Substitutions in a minibinder against RNA exonuclease 4

The target, RNA exonuclease 4 from Protostomia (possibly just one domain): MHARKQTHTYTHTCIHTNKHTHAHRITKVLGMDCEMVGVGRHGADSILARVSLVNQYGQCIYDKFVKPTERVTDYRTNVSGVRPCHLEKGSDFKQVQREVYDLIKDKILVGHAIEHDLKVLFLDHPRKMIRDTSRFKPFRAVTGGG

The 82-residue starting binder: MAEKARKLFEKAEKITRDLVKDGIMSKETGEEVFARFDKLKEEVKRLGVDTPAELKRLAKLLVIIIVLNLAEIRPELFNGNN

Predicted starting complex, target first:
């Protein structure tokens, strides 16, 4: 109704929700990013709330909010961008897990501290196929100074 | 486009130019990365990116875009430790 209502669609740089018919190519290199929400006492534990994948051209090939499997005690909105309305219409966790597994199987997977993303997905990925941007040498050389 | 988002793009562009200058990334790959940045700027301008969460996601996406083409051909660059 107002432009403010469309802010939920605008909070992410993966293109707005593409229906199943958009044919962005799944490439052998994929970027992945997850957002998490807090569960348990004081929101201390993390569960998956959103997972996004881009191909080697930076085009969004997957972007889904995930229905929580436990009661959310902290949406962490200031860092996650996740609000209750996103999760009310979220996809089933097991369906998301399977879809992500099928997409990333045998792919080179790029992301920041990506082992944390894999942990909340309950997925594994061969270490030799992981490219963690937090370990990218040219960025670390800038801070090594001295 | 908001000032903070613009600064993120400027930083990503400088990083990309430096990678090309240092021979880590080819000139052709750098031009492709800049083309991706230009398309993303249009999305950011249309969508509005100004909350801390949105800016953090943009920053992460920019880093991913920079390194996606290097991830296959230069795996040794991702072995930074300590």
């Amino acid at each position: 109704m107002h432009a403010r209502k469309q802010t939920h669609t605008y909070t992410h740089t993966c293109i707005h929700t593409n229906k199943h018919t958009h044919a962005h190519r799944i490439t052998k290199v994929l970027g992945m990013d997850c957002e998490m929400v807090g569960v348990g006492r004081h929101g201390a534990d993390s569960i998956l709330a959103r997972v996004s994948l881009v191909n080697q051209y930076g085009q969004c090939i997957y972007d889904k909010f995930v229905k929580p499997t436990e009661r959310v005690t902290d949406y962490r909105t200031n860092v996650s961008g996740v609000r209750p309305c996103h999760l009310e219409k979220g996809s089933d966790f097991k369906q998301v897990q399977r879809e992500v597994y099928d997409l990333i199987k045998d792919k080179i997977l790029v992301g920041h501290a990506i082992e944390h993303d894999l942990k909340v997905l309950f997925l594994d990925h061969p270490r030799k196929m992981i490219r963690d941007t937090s370990r990218f040498k040219p960025f670390r050389a800038v801070t090594g100074g001295g | 486009m908001a000032e903070k988002a613009r600064k993120l793009f400027e930083k990503a562009e400088k990083i990309t130019r430096d990678l090309v200058k240092d021979g880590i990334m080819s000139k052709e790959t750098g031009e492709e990365v800049f083309a991706r940045f230009d398309k993303l700027k249009e999305e950011v301008k249309r969508l509005g990116v100004d909350t801390p969460a949105e800016l953090k996601r943009l920053a992460k996406l920019l880093v991913i875009i920079i390194v996606l083409n290097l991830a296959e051909i230069r795996p040794e660059l991702f072995n930074g430790n300590n």

The site includes the target's acidic Asp33 and Glu35, strand residues Val29, Val54 and Val110, a loop around Gln56 and Tyr57, and the stretch from Arg131 to Phe139. The binder meets it mainly with its third helix and the following loop. All structures and binding effects here come from computation, with no experiment behind them. Each step is compared with the parent sequence, meaning the best design so far.

Step 1 is E72T+N81Q. Binder Glu72 forms a salt bridge with target Lys28 and packs against Ile108, while binder Asn81 has no stable partner. The predicted binding outlook is negative. Thr72 rests on target Val29, and Gln81 only grazes target Arg127 and Arg135. Losing the charge pair may matter, but neither substitution is tested alone.

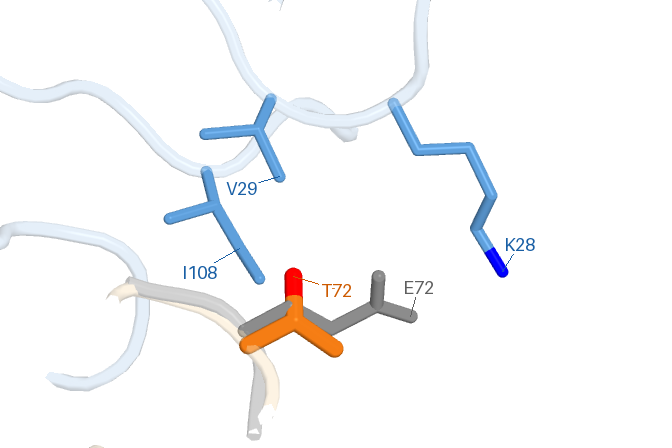
E72T near target Lys28, Val29 and Ile108, with the old side chain gray, the new one orange and target residues blue. Dashes in these pictures mark polar contacts in a single prediction; some don't hold up in repeat predictions, and the text doesn't count them.

Step 2 is L19E+R57K. Binder Leu19 sits on target Pro138. Binder Arg57 forms salt bridges with target Asp33 and Glu35, hydrogen-bonds to Ser52 and lies against the like-charged Arg50. Carrying both substitutions, the design is predicted to bind far more weakly than the parent sequence. The pose shifts, Glu19 finds no lasting contact, and Lys57 moves to target Thr7. Lysine keeps the charge but may not reproduce arginine's spread of hydrogen bonds, and L19E could contribute too.

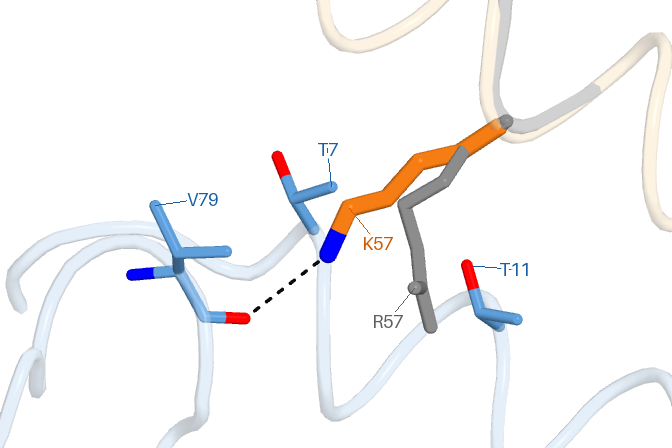
R57K with target Thr7, Thr11 and Val79, the old binder overlaid on the new pose.

Step 3 is I15V, in the first helix, where binder Ile15 leans on target Phe139. The modelled complex is much looser. Val15 still reaches Phe139, but the binder shifts, losing the bonds from its Arg57 to target Ser52 and from its Lys60 to target Glu35. The extra carbon of isoleucine may help set the docking angle.

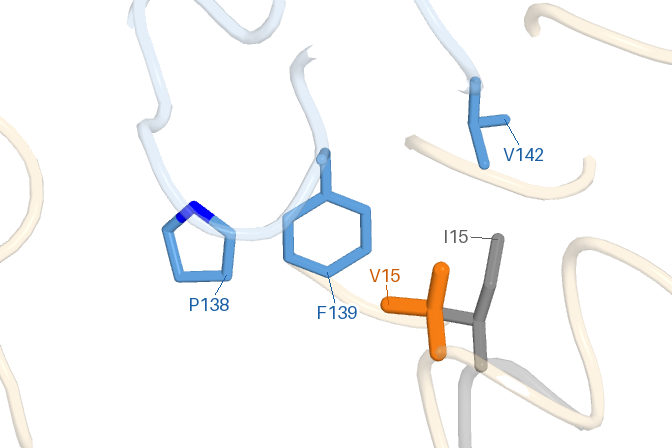
I15V with target Pro138, Phe139 and Val142.

Step 4 is R57G+V63A. Binder Arg57 holds the target's acidic pair, and binder Val63 packs against target Thr133 and Phe139. The predicted outlook is strongly negative. In a shifted pose, Gly57 merely brushes target Thr9 and Tyr10, and Ala63 keeps only Phe139. Removing salt bridges and nonpolar bulk together plausibly explains the drop.

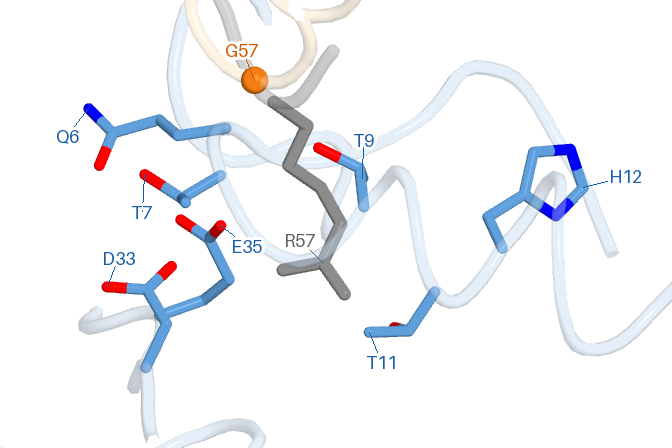
R57G with target residues including Thr9, Asp33 and Glu35.

Step 5 is R57I+E72L, replacing the binder's partners for target Asp33 and Glu35 (Arg57) and for Lys28 (Glu72). With these, the design is expected to be a far weaker binder. No reliable pose emerges, so there are no new contacts to interpret, though neither nonpolar replacement can form a salt bridge.

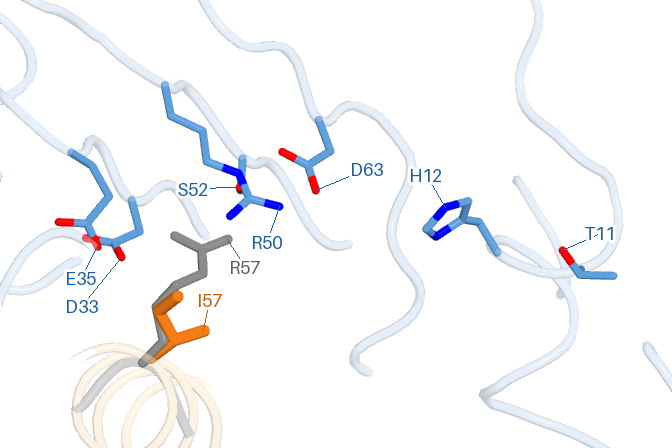
R57I with target residues including Asp33, Glu35, Arg50 and Ser52.

Step 6 is R46K+N69K. Binder Arg46 just grazes target His16, and binder Asn69 does the same to target Gln56. The variant is computed to be much looser than the parent sequence. Lys46 has no stable contact and Lys69 still only skims Gln56, so the contacts leave this drop unexplained.

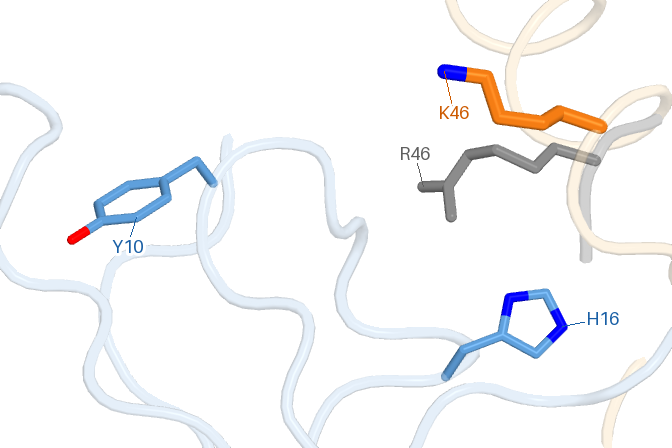
R46K with target Tyr10 and His16.

Step 7 is L77Y. Binder Leu77, in the loop after the third helix, packs on target Phe136 and Pro138 and shares a backbone hydrogen bond with Lys137. The binding outlook is predicted to be sharply negative. Tyr77 keeps all these contacts, so they offer no explanation. Perhaps a rigid ring suits this spot less than an aliphatic chain.

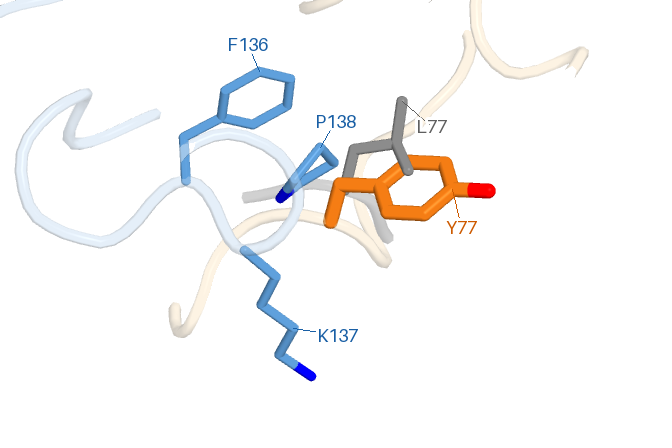
L77Y with target Phe136, Lys137 and Pro138.

Step 8 is R57Y, changing only the binder arginine that engages target Asp33, Glu35 and Ser52. With tyrosine there, predicted binding is far weaker. Tyr57 packs against target His12 and Glu35 and hydrogen-bonds to Glu35 and the Ser80 backbone, but it cannot make salt bridges. Together with the lysine, glycine and isoleucine variants, this suggests the site wants arginine's combination of charge and shape.

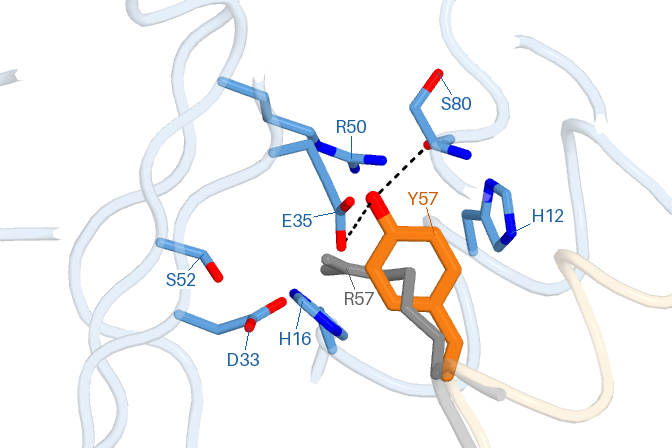
R57Y with target residues including His12, Asp33, Glu35 and Ser80.

Step 9 is E54S+L68W. Binder Glu54 lightly touches target Thr7 and Tyr10, while binder Leu68 nestles among target Val29, Gln56 and Val110. The computed result is a much looser binder, with no dependable pose. Tryptophan may be too large for that space, although E54S cannot be excluded as a cause.

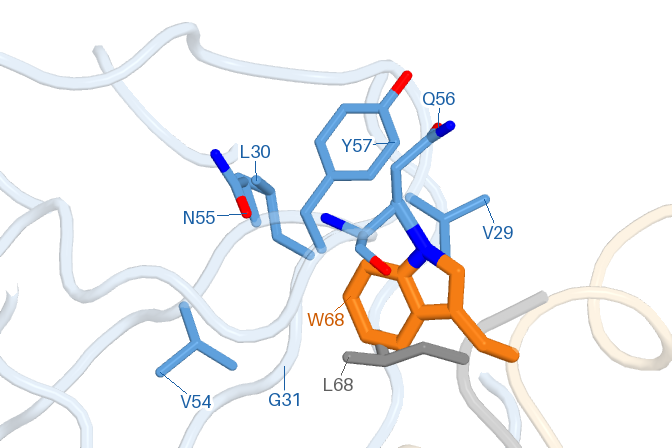
L68W with target residues including Val29, Val54 and Gln56.

Step 10 is L61A. Binder Leu61, in the third helix, rests against target Val54. The predicted outlook is strongly negative. Ala61 has no steady partner, and the binder slides, losing its contacts with target Pro138 and its backbone bond to Asn78. Leucine's reach probably helps seat the helix.

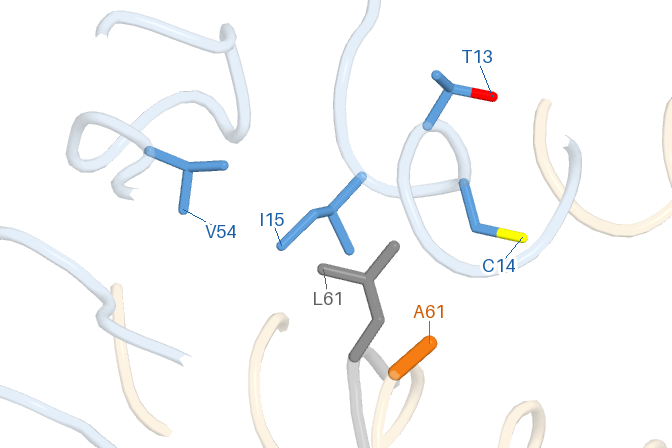
L61A with target Thr13, Cys14, Ile15 and Val54.

Step 11 is R36I+R46K, both in the second helix. Binder Arg36 lies on target Tyr57, and binder Arg46 brushes target His16. Carrying this pair, the design is predicted to bind more strongly, and it becomes the parent sequence. Ile36 stays on Tyr57, Lys46 makes no stable contact, and binder Leu68 adds target Leu30. A nonpolar side chain may suit the tyrosine ring, but the credit cannot be divided. R46K also appears in step 6, so it does not decide the outcome alone.

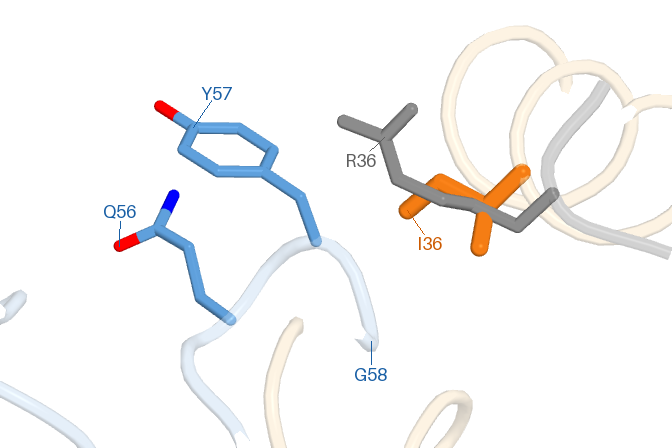
R36I with target Gln56, Tyr57 and Gly58.

Step 12 is N69Q. In the current parent sequence, binder Asn69 hydrogen-bonds to the backbone of target Gln56. The modelled complex is tighter, and the substitution is kept. Gln69 retains that bond and adds one to the Gln56 side chain. The extra methylene likely lets the amide reach both, which the lysine of step 6 does not manage.

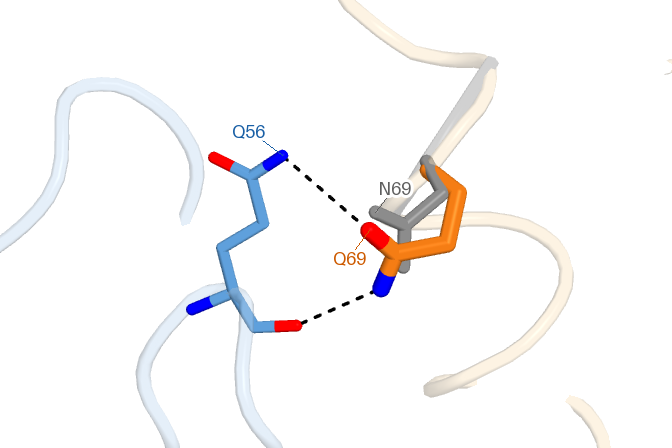
N69Q with target Gln56.

Step 13 is K56I+F78W. Binder Lys56 packs on target Val79, and binder Phe78 on target Arg131 and Phe136. The predicted outlook is neutral, so the parent sequence stays. Both replacements keep those contacts, and Trp78 adds a hydrogen bond to the target Asp132 backbone. Similar packing may be why little changes.

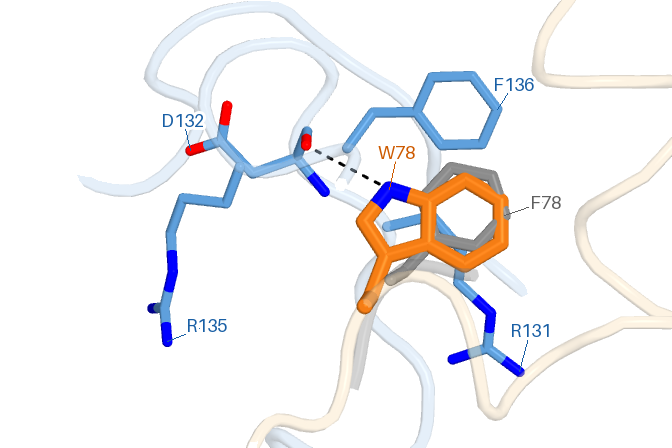
F78W with target Arg131, Asp132, Arg135 and Phe136.

Step 14 is L68Q. Binder Leu68 now touches target Val29, Leu30, Gly31, Gln56 and Val110. With glutamine, the design is expected to bind about as well, and the substitution is not kept. Gln68 loses Leu30 and Gly31 but hydrogen-bonds to the target Asn55 backbone, possibly an even trade. Given step 9, size may matter more here than polarity.

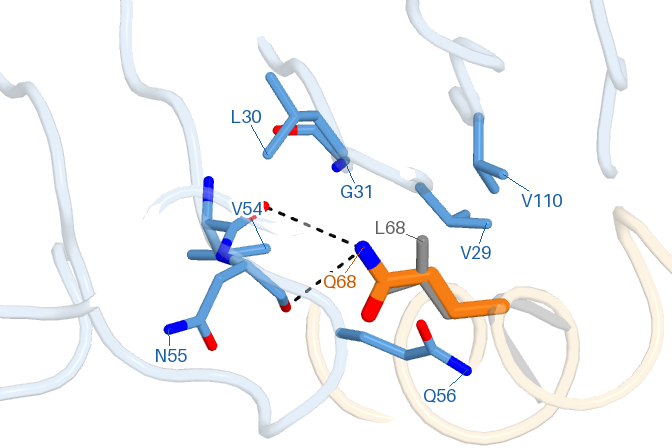
L68Q with target residues including Val29, Asn55, Gln56 and Val110.

Step 15 is D22N+N82Q, at binder positions with no stable target contact. The variant is computed to be on par with the parent sequence, which stays. Asn22 skims target Val142, and Gln82 skims target Arg127, Lys128, Ile130 and Arg135. Such glancing contacts probably add little.

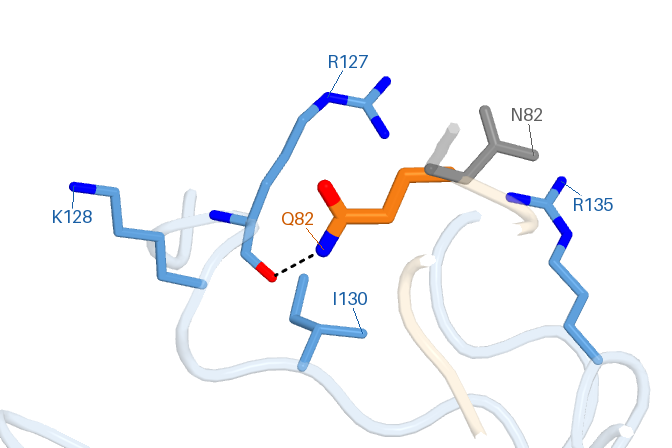
N82Q with target Arg127, Lys128, Ile130 and Arg135.

Step 16 is F78V. The ring of binder Phe78 lies against target Arg131 and Phe136. The predicted outlook is negative. Val78 touches both and gains a backbone hydrogen bond with target Asp132, while binder Leu19 and Ile24 leave target Pro138. Since tryptophan is tolerated in step 13, a broad aromatic face seems useful here.

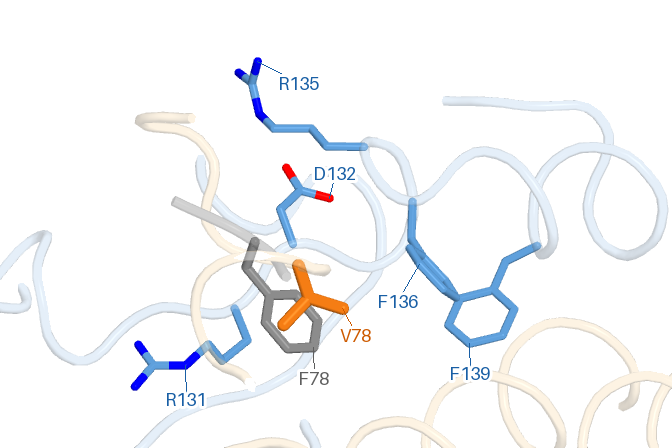
F78V with target Arg131, Asp132, Arg135, Phe136 and Phe139.

Step 17 is E3K+V67G. Binder Glu3 has no steady contact, while binder Val67 packs among target Val110, Thr133, Phe136 and Phe139. Carrying both, the design is predicted to be a stronger binder and becomes the parent sequence. Lys3 also lacks a partner, and Gly67 only grazes Val110 and Phe139. Elsewhere, binder Leu8 and Lys11 gain target Val142, and Lys11 bonds to the target Ala141 backbone. Removing the valine may let the helices settle differently, but neither substitution is isolated.

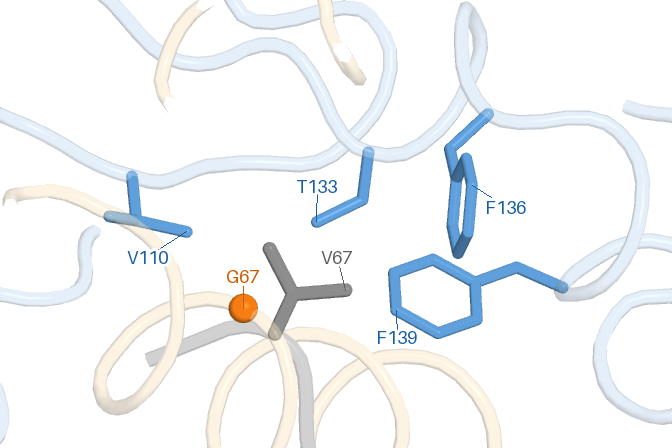
V67G with target Val110, Thr133, Phe136 and Phe139.

Step 18 is L77M. Binder Leu77 now packs only on target Phe136. Modelled binding is about level with the parent sequence, which stays. Met77 keeps that contact, although binder Phe78 loses its own with Phe136. Flexible, nonpolar methionine seems a closer stand-in for leucine than tyrosine is.

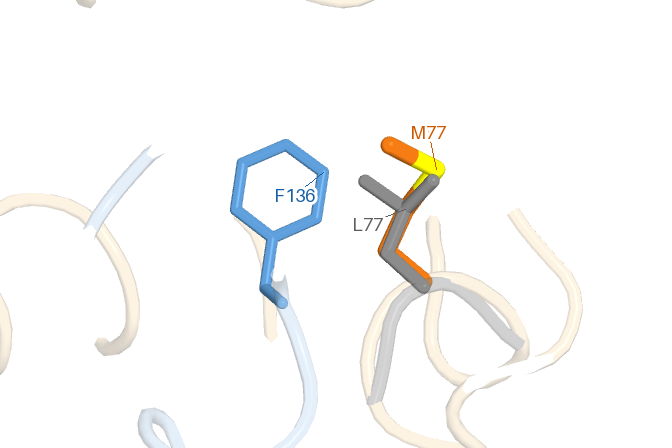
L77M with target Phe136.

The best design overall comes from step 17 and carries E3K+R36I+R46K+V67G+N69Q. It has a confidently modelled interface and is predicted to bind far better than the starting design.

Its sequence: MAKKARKLFEKAEKITRDLVKDGIMSKETGEEVFAIFDKLKEEVKKLGVDTPAELKRLAKLLVIIIGLQLAEIRPELFNGNN

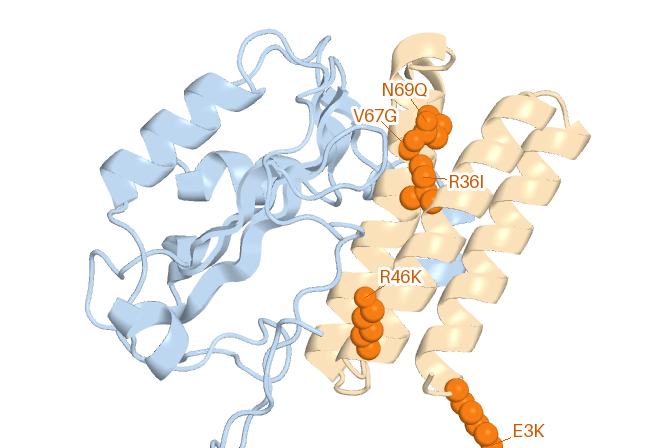
The final complex, with the target pale blue, the binder pale orange and side chains that differ from the start as orange spheres.

For this target, the predictions favor a third helix with arginine at binder position 57, joined by Lys60, facing the target's Asp33 and Glu35. They favor leucine at binder 61 against target Val54, isoleucine at 15 against target Phe139, and glutamine at 69 to bond with target Gln56. In the binder's loop, position 77 does best with leucine or methionine and 78 with an aromatic ring, near target Phe136 and Arg131. Binder position 68 accepts leucine or glutamine. Binder Ile36 on target Tyr57, the tiny Gly67 and retention of Glu72 are supported only by paired substitutions.

The predictions argue against replacing binder Arg57, shortening Ile15, Leu61 or Phe78, or putting tyrosine at 77, and less certainly against tryptophan at 68 or lysine at 69. A new hydrogen bond alone is no assurance of better predicted binding, especially when it costs a salt bridge or well-fitted packing.